The target is a DUF1659 domain-containing protein from Bacillaceae.

Target sequence: MAYLANTRLSLTFITGYNEEGEPIFKVKSFNNIEPSTENEQLFSTAAALASLQKYDVEKIERSNTYELVN

Starting antibody Fv, with heavy (HC) and light (LC) chains each numbered sequentially: VH: EVQLQESGPSLVKPSQTLSLTCSVTGVPIRSSLSNWIRKFPGNKFEYMGYILYNGNTLYNPSLKSRISFTRDTSKNQFYLKLNSVTTEDTATYYCAIDYGSIWGAGTTVTVSS VL: DVVMTQSPVSLPVSLGDQASISCRSSQSFNSDILLLLLHWFLQKPGQSPKLLIYKASELASGVPDRFSGSGSGTDFTFKISRVEAEDLGVYFCFQMAFVPYTFGGGTKLEIK

Modelled complex:
Amino acid sequence: MAYLANTRLSLTFITGYNEEGEPIFKVKSFNNIEPSTENEQLFSTAAALASLQKYDVEKIERSNTYELVN
Amino acid sequence: EVQLQESGPSLVKPSQTLSLTCSVTGVPIRSSLSNWIRKFPGNKFEYMGYILYNGNTLYNPSLKSRISFTRDTSKNQFYLKLNSVTTEDTATYYCAIDYGSIWGAGTTVTVSS
Amino acid sequence: DVVMTQSPVSLPVSLGDQASISCRSSQSFNSDILLLLLHWFLQKPGQSPKLLIYKASELASGVPDRFSGSGSGTDFTFKISRVEAEDLGVYFCFQMAFVPYTFGGGTKLEIK
């Protein structure tokens, strides 16, 4: 048996480029997301958070942690 | 300086499609959250939805399949299409960027026979 | 939909008074990230809305420090420490924490 115990939201931003022209990334992660939150709601929350700052968004990710029980 | 301007018809007949354009200067829409919002008579705002930096859209469920957003990043414009309008769609329509940091001037649309 | 209930609906004041506006949410902003998604706007007569406070408590660029915001959970407050004639209009709270995003019903600030 497994139940969804924890959800993490991660936003990856492009903060600049190195000398080789490769993007430099910064990840902002938020733990303590209600695990029952639907993907559409969570993406909408992430979009709103991203709008509070000016760096381009590379990606938005959800990470789920399941606890295994007998 | 960031500026937004709505354009489109001021009068639309019931059952027709409302089409609006938001023209943006001073910030690329490919880097922004692009919003449509309307204000009904009586000071009631309704958030209609967004088109995101990657082209993904979110619509208010109350507008369901009647609404669609598109954009042209080369013209730095984003668009609203609202199908099958009724008199209840009479409102002032605004475009806004991000969390509402900058709004357009608004365009009043009347739906009437 | 999450309902944002503003009070009072109309707020008559004299110039120089303190003004206080309440916005109550039907759903709790029960995390640090949700609190970042409550904003306050002013719509002056004949104008489009203008952002005053974002992230519940932060002044938007160019906004005088006589404006302030606070709150958590379900209860949010907007204050003007000393009302000026240019402050009249309708004040709205706006939440982007819950889909669909919703506005409060507005508070009309009137100079008596």

Nothing here comes from an assay: the structures and all effects on binding are a model's predictions.

The first variant is LC p.Tyr101Asn, and the modelled interaction is essentially unchanged. The CDR-L3 tyrosine hydrogen-bonds to target Ser44, including its backbone, whereas the shorter asparagine makes no lasting contact. HC Tyr50 also leaves target Ala47. Those contacts appear dispensable, but the starting design remains the incumbent.

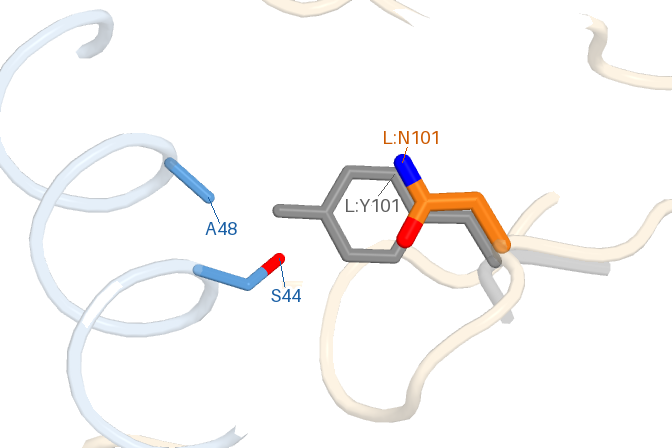
LC p.Tyr101Asn near target Ser44 and Ala48, with the old side chain gray, the new one orange and target residues blue. The close-ups each come from a single predicted structure, whose polar contacts are dashed; the description keeps to bonds found in a majority of the models.

HC p.Asp98Asn also leaves the modelled interaction about level. Aspartate and asparagine are similar in size, and both rest against target Ser51 from CDR-H3. The negative charge seems to matter little beside this neutral residue, and the incumbent stays.

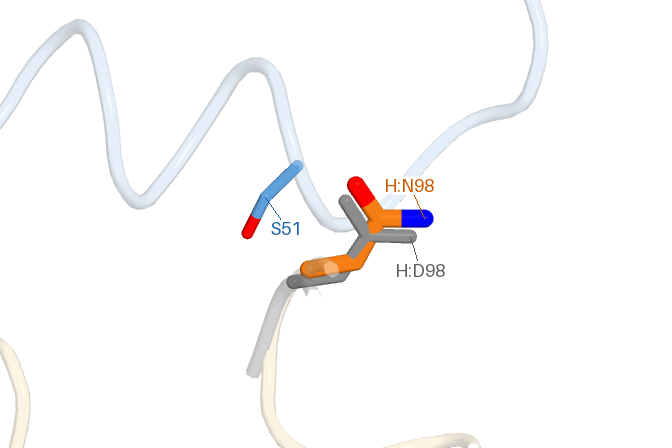
HC p.Asp98Asn beside target Ser51.

With HC p.Ser31Gly, HC p.Leu33Ile, LC p.Tyr54Asp and LC p.Tyr101Phe together, the modelled interaction gets much weaker. The mutations remove the hydroxyl groups of HC Ser31 and LC Tyr101, which hydrogen-bond to target Asp56 and Ser44 respectively. They also reshape the side chain against target Ser51 and put a charge at a framework position that grazes target Leu52. The complex cannot be placed reliably, and no single mutation can be blamed.

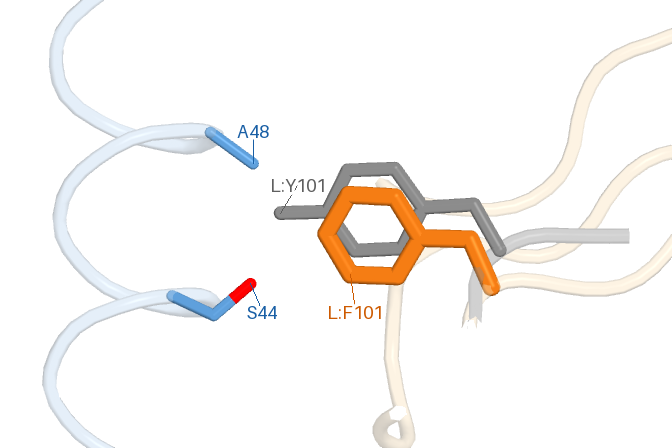
LC p.Tyr101Phe with target Ser44 and Ala48.

HC p.Tyr53Phe makes no appreciable difference to the modelled interaction. In CDR-H2, the tyrosine lies against target Val57 and Ile60, while phenylalanine keeps only Val57. Neither the hydroxyl nor the Ile60 contact looks essential in this setting.

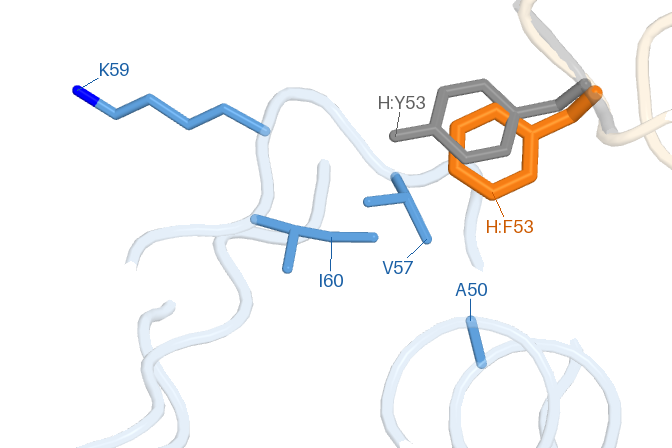
HC p.Tyr53Phe among target Ala50, Val57, Lys59 and Ile60.

Under HC p.Tyr53Gly, the modelled interaction again holds steady. Glycine gives up the packing on target Val57 and Ile60 altogether, and neighbouring HC Leu52 loses target Ala47. This hydrophobic patch apparently contributes little to the starting design, which is still the incumbent.

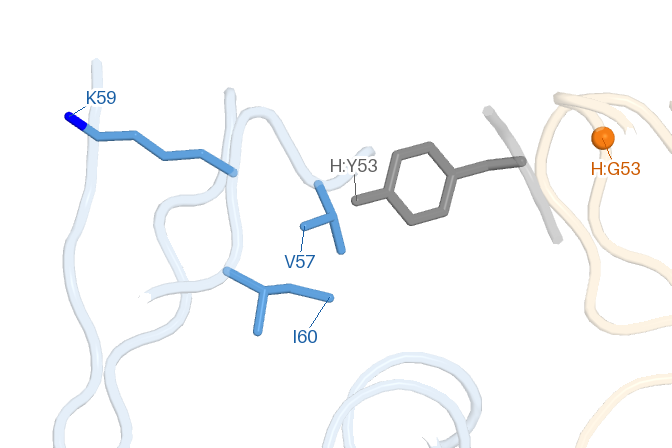
HC p.Tyr53Gly near target Val57, Lys59 and Ile60.

The next variant combines HC p.Leu33Ser, HC p.Tyr99Leu, LC p.His39Leu and LC p.Tyr54Trp, and the modelled interaction weakens sharply. In the incumbent, HC Leu33 and HC Tyr99 cover target Ser51, with the tyrosine also reaching target Leu52, which both LC residues brush. No dependable binding geometry emerges. Shrinking two side chains while altering their surroundings may spoil the fit around this end of the target helix, though the effects cannot be separated.

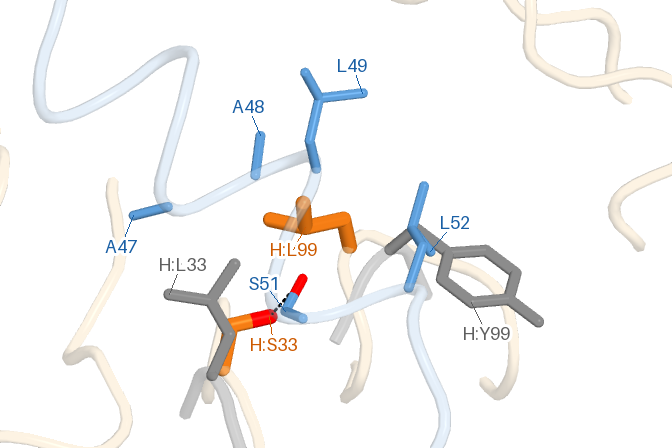
HC p.Tyr99Leu and HC p.Leu33Ser with target Ala47, Ala48, Leu49, Ser51 and Leu52.

HC p.Leu52Met, HC p.Leu58Lys, LC p.Leu37Met and LC p.Tyr54Met jointly make the modelled interaction far weaker. HC Leu52 normally sits on target Phe43 and Ala47, and LC Leu37 on target Ala48 and Leu49. The other two positions are marginal, HC Leu58 lying near target Glu40 and Ser44. Flexible methionines might fill the leucine sites less snugly, but the predicted arrangement is too uncertain to show this, or whether the lysine reaches target Glu40.

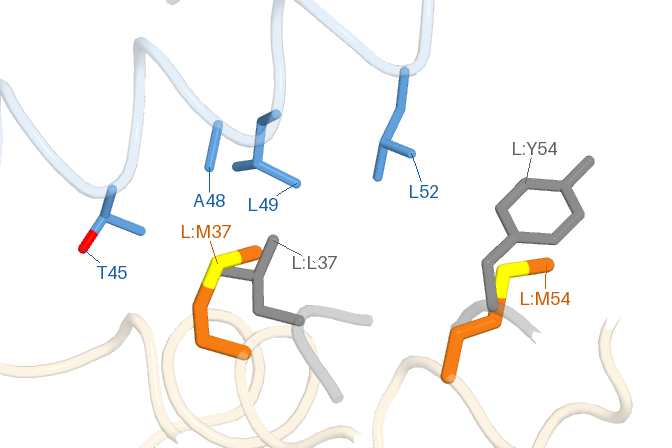
LC p.Leu37Met and LC p.Tyr54Met with target Thr45, Ala48, Leu49 and Leu52.

The modelled interaction gets weaker with HC p.Tyr53Ile. Isoleucine does not hold target Val57 or Ile60. HC Ser31 also loses its hydrogen bond to target Asp56, and HC Tyr50 and HC Leu52 both leave target Ala47, although LC Ile33 picks up target Thr45. Since glycine is tolerated here, the missing ring is not a sufficient explanation. More likely, the β-branched side chain disturbs the loop and its neighbours.

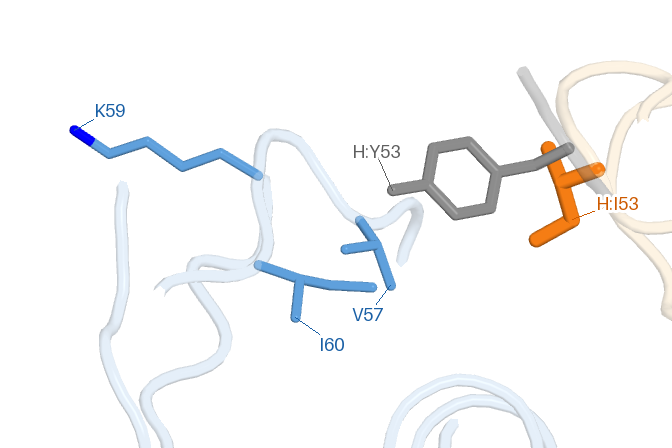
HC p.Tyr53Ile near target Val57, Lys59 and Ile60.

LC p.Leu37Glu on its own makes the modelled interaction much weaker. This CDR-L1 leucine nestles against target Ala48 and Leu49, and with glutamate there is no credible docked structure. A carboxylate would probably have to shed water against these nonpolar side chains without finding a compensating partner.

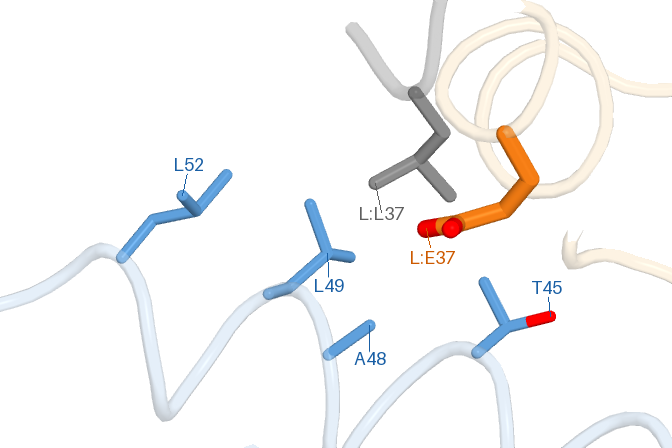
LC p.Leu37Glu facing target Thr45, Ala48, Leu49 and Leu52.

With LC p.Tyr101Trp, the modelled interaction gets stronger. Tryptophan gives up the tyrosine's bond to the backbone of target Ser44, but still hydrogen-bonds to that residue and adds packing on target Ala48. Small side chains leave room on a helix face for a broad ring. Given that asparagine loses the hydrogen bonds at little cost, the extra packing is the likelier source of the gain. This variant becomes the incumbent.

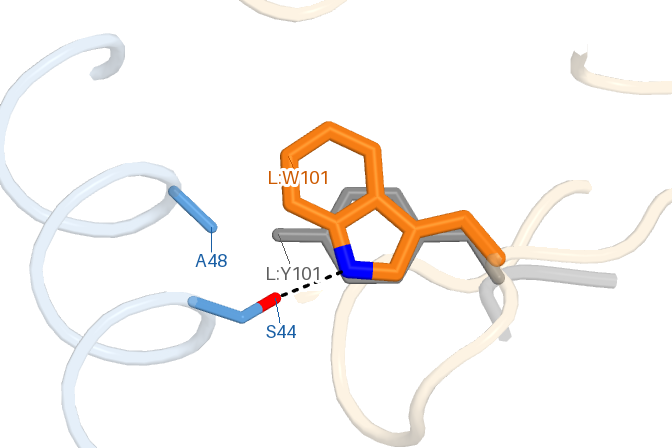
LC p.Tyr101Trp against target Ser44 and Ala48.

Adding HC p.Leu52Gly, HC p.Leu58Ile, LC p.Leu37Ile and LC p.Ala97Val leaves the modelled interaction far weaker. Glycine removes the side chain that meets target Phe43 and Ala47. β-branched residues arrive at the HC position near target Glu40, at the LC contact with target Ala48 and Leu49, and where the CDR-L3 backbone hydrogen-bonds to target Gln41. Lost packing or crowding could be responsible, but there is no trustworthy complex in which to tell them apart.

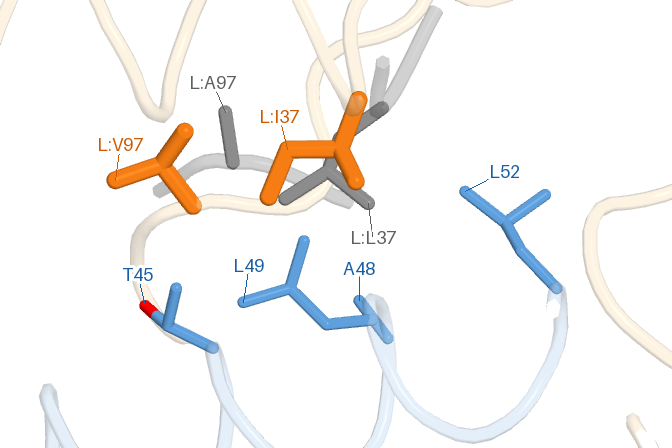
LC p.Leu37Ile and LC p.Ala97Val with target Thr45, Ala48, Leu49 and Leu52.

HC p.Leu52Tyr strengthens the modelled interaction. Tyrosine meets the same target residues as leucine, Phe43 and Ala47, and its ring plausibly covers this aromatic and nonpolar surface more fully. The surroundings adjust too: HC Tyr53 hydrogen-bonds to the backbone of target Ser51, HC Tyr50 gains target Ser44, and LC Phe29 gains target Thr37. In exchange, HC Ser31 loses its bond to target Asp56, HC Tyr53 leaves target Val57, and LC Ile33 leaves target Leu49. The new incumbent carries both HC Tyr52 and LC Trp101.

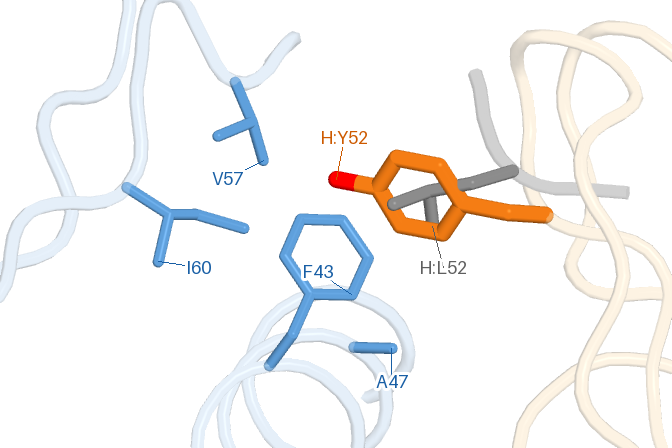
HC p.Leu52Tyr with target Phe43, Ala47, Val57 and Ile60.

For HC p.Ser34Trp, HC p.Tyr52Ser, HC p.Asp98Gly and LC p.Asn30Pro, the modelled interaction is much weaker. HC Ser52 no longer holds target Phe43 or Ala47, HC Gly98 only skims target Ser51, and HC Trp34, like the serine before it, makes no stable target contact. Proline ends the hydrogen bond from LC position 30 to the backbone of target Asn31, although LC Ser31 takes over that bond. HC Tyr53 trades its bond to target Ser51 for packing on target Val57. Thinner coverage of the helix is a plausible cause, but no mutation is isolated.

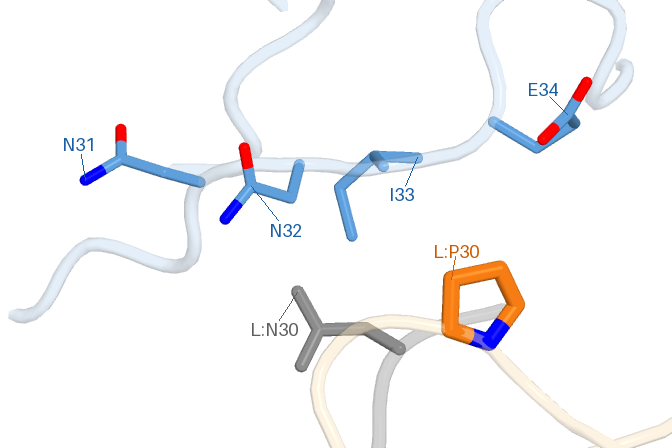
LC p.Asn30Pro beside target Asn31, Asn32, Ile33 and Glu34.

A large weakening of the modelled interaction follows HC p.Asp98Gly, LC p.Ile33Tyr, LC p.Tyr54Asn and LC p.Phe98Gly. In the incumbent, HC Asp98 contacts target Ser51 and LC Ile33 lies against target Phe30 and Thr45, while LC Tyr54 and LC Phe98 just reach target Leu52 and Gln41 respectively. The variant's placement is unresolved. The glycines could loosen both CDR3 loops, or the tyrosine could crowd CDR-L1.

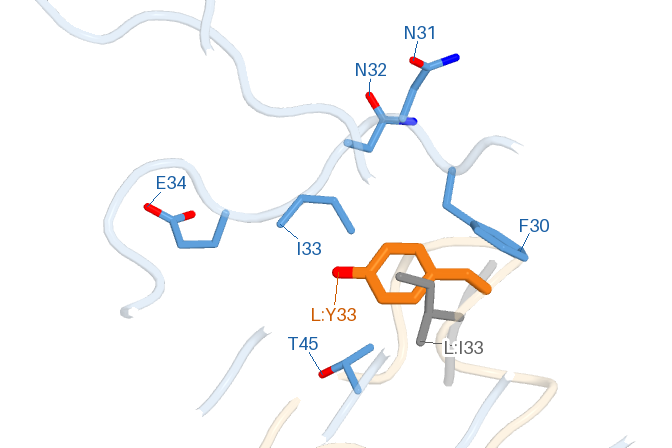
LC p.Ile33Tyr with target Phe30, Asn31, Asn32, Ile33, Glu34 and Thr45.

LC p.Leu37Phe weakens the modelled interaction severely. The incumbent's leucine fits among target Ala48, Leu49 and Leu52, whereas phenylalanine yields no reliable complex. Both this hydrophobic ring and the charged glutamate fare badly as single mutations, which suggests that the site selects for shape as well as nonpolar character.

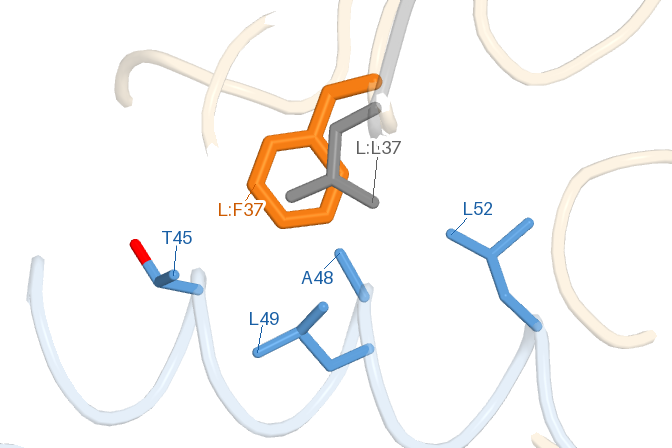
LC p.Leu37Phe facing target Thr45, Ala48, Leu49 and Leu52.

With HC p.Asn54Asp, HC p.Asp98Asn, LC p.Ile33Pro and LC p.Val99Ile, the modelled interaction gets stronger. LC Ile99 keeps valine's packing and backbone hydrogen bond with target Gln41, and the longer side chain also reaches target Glu40. LC Pro33 gives up target Phe30 and Thr45, but LC Leu34 takes up Phe30 and LC Asn30 shifts its bond from the backbone of target Asn31 to that of Asn32, suggesting a repositioned loop. HC Tyr53 gains a bond to the backbone of target Ala50, while HC Tyr50 leaves target Ser44 and LC Phe29 leaves target Thr37. HC position 54 has no persistent target contact before or after. HC Asn98 stays on target Ser51, and this mutation was neutral alone in the starting design. The gain belongs to the set, and all four mutations are kept.

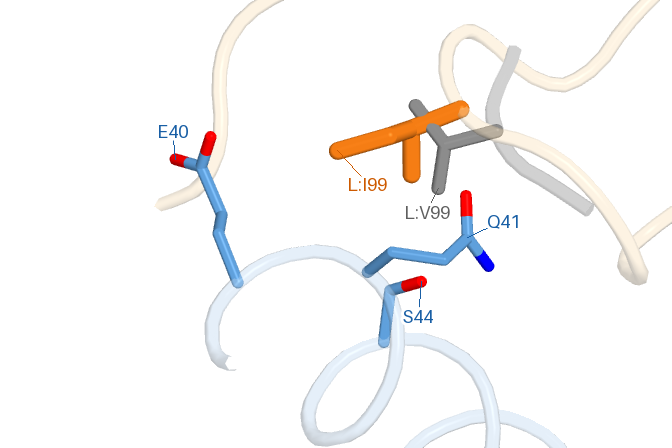
LC p.Val99Ile with target Glu40, Gln41 and Ser44.

This last incumbent is the best design overall, with a confidently modelled interface and a predicted interaction far stronger than at the start. It carries HC p.Leu52Tyr, HC p.Asn54Asp, HC p.Asp98Asn, LC p.Ile33Pro, LC p.Val99Ile and LC p.Tyr101Trp.

Final sequences: VH: EVQLQESGPSLVKPSQTLSLTCSVTGVPIRSSLSNWIRKFPGNKFEYMGYIYYDGNTLYNPSLKSRISFTRDTSKNQFYLKLNSVTTEDTATYYCAINYGSIWGAGTTVTVSS VL: DVVMTQSPVSLPVSLGDQASISCRSSQSFNSDPLLLLLHWFLQKPGQSPKLLIYKASELASGVPDRFSGSGSGTDFTFKISRVEAEDLGVYFCFQMAFIPWTFGGGTKLEIK

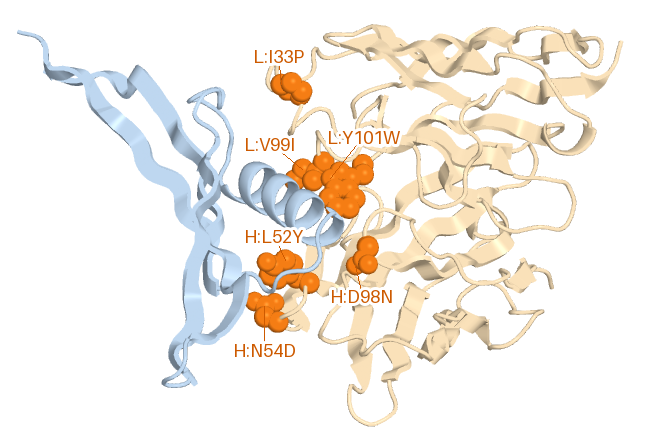
The final complex, with the target pale blue, the binder pale orange and side chains that differ from the start as orange spheres.

The predictions favor a binder that covers the target helix from Glu40 to Leu52 with well-fitted, largely nonpolar side chains. The clearest gains come from large aromatics: tyrosine at HC 52 over target Phe43 and Ala47, and tryptophan at LC 101 over target Ser44 and Ala48. In the best design, HC Leu33, HC Asn98 and HC Tyr99 surround target Ser51, and LC Leu34 and LC Leu35 cover target Phe30. Hydrogen bonds run from the backbone of LC Ala97 and LC Ile99 to target Gln41, and from HC Tyr53 to the backbone of target Ala50 and Ser51.

The predictions also favor keeping leucine at LC 37, even though it is not among the final model's main contacts. They argue against glutamate or phenylalanine there, and against isoleucine at HC 53. Packing on target Val57 and Ile60 appears optional. Every combination that shrinks HC 52 or puts glycine at HC 98 is predicted to bind far more weakly, although those mutations are never tested alone.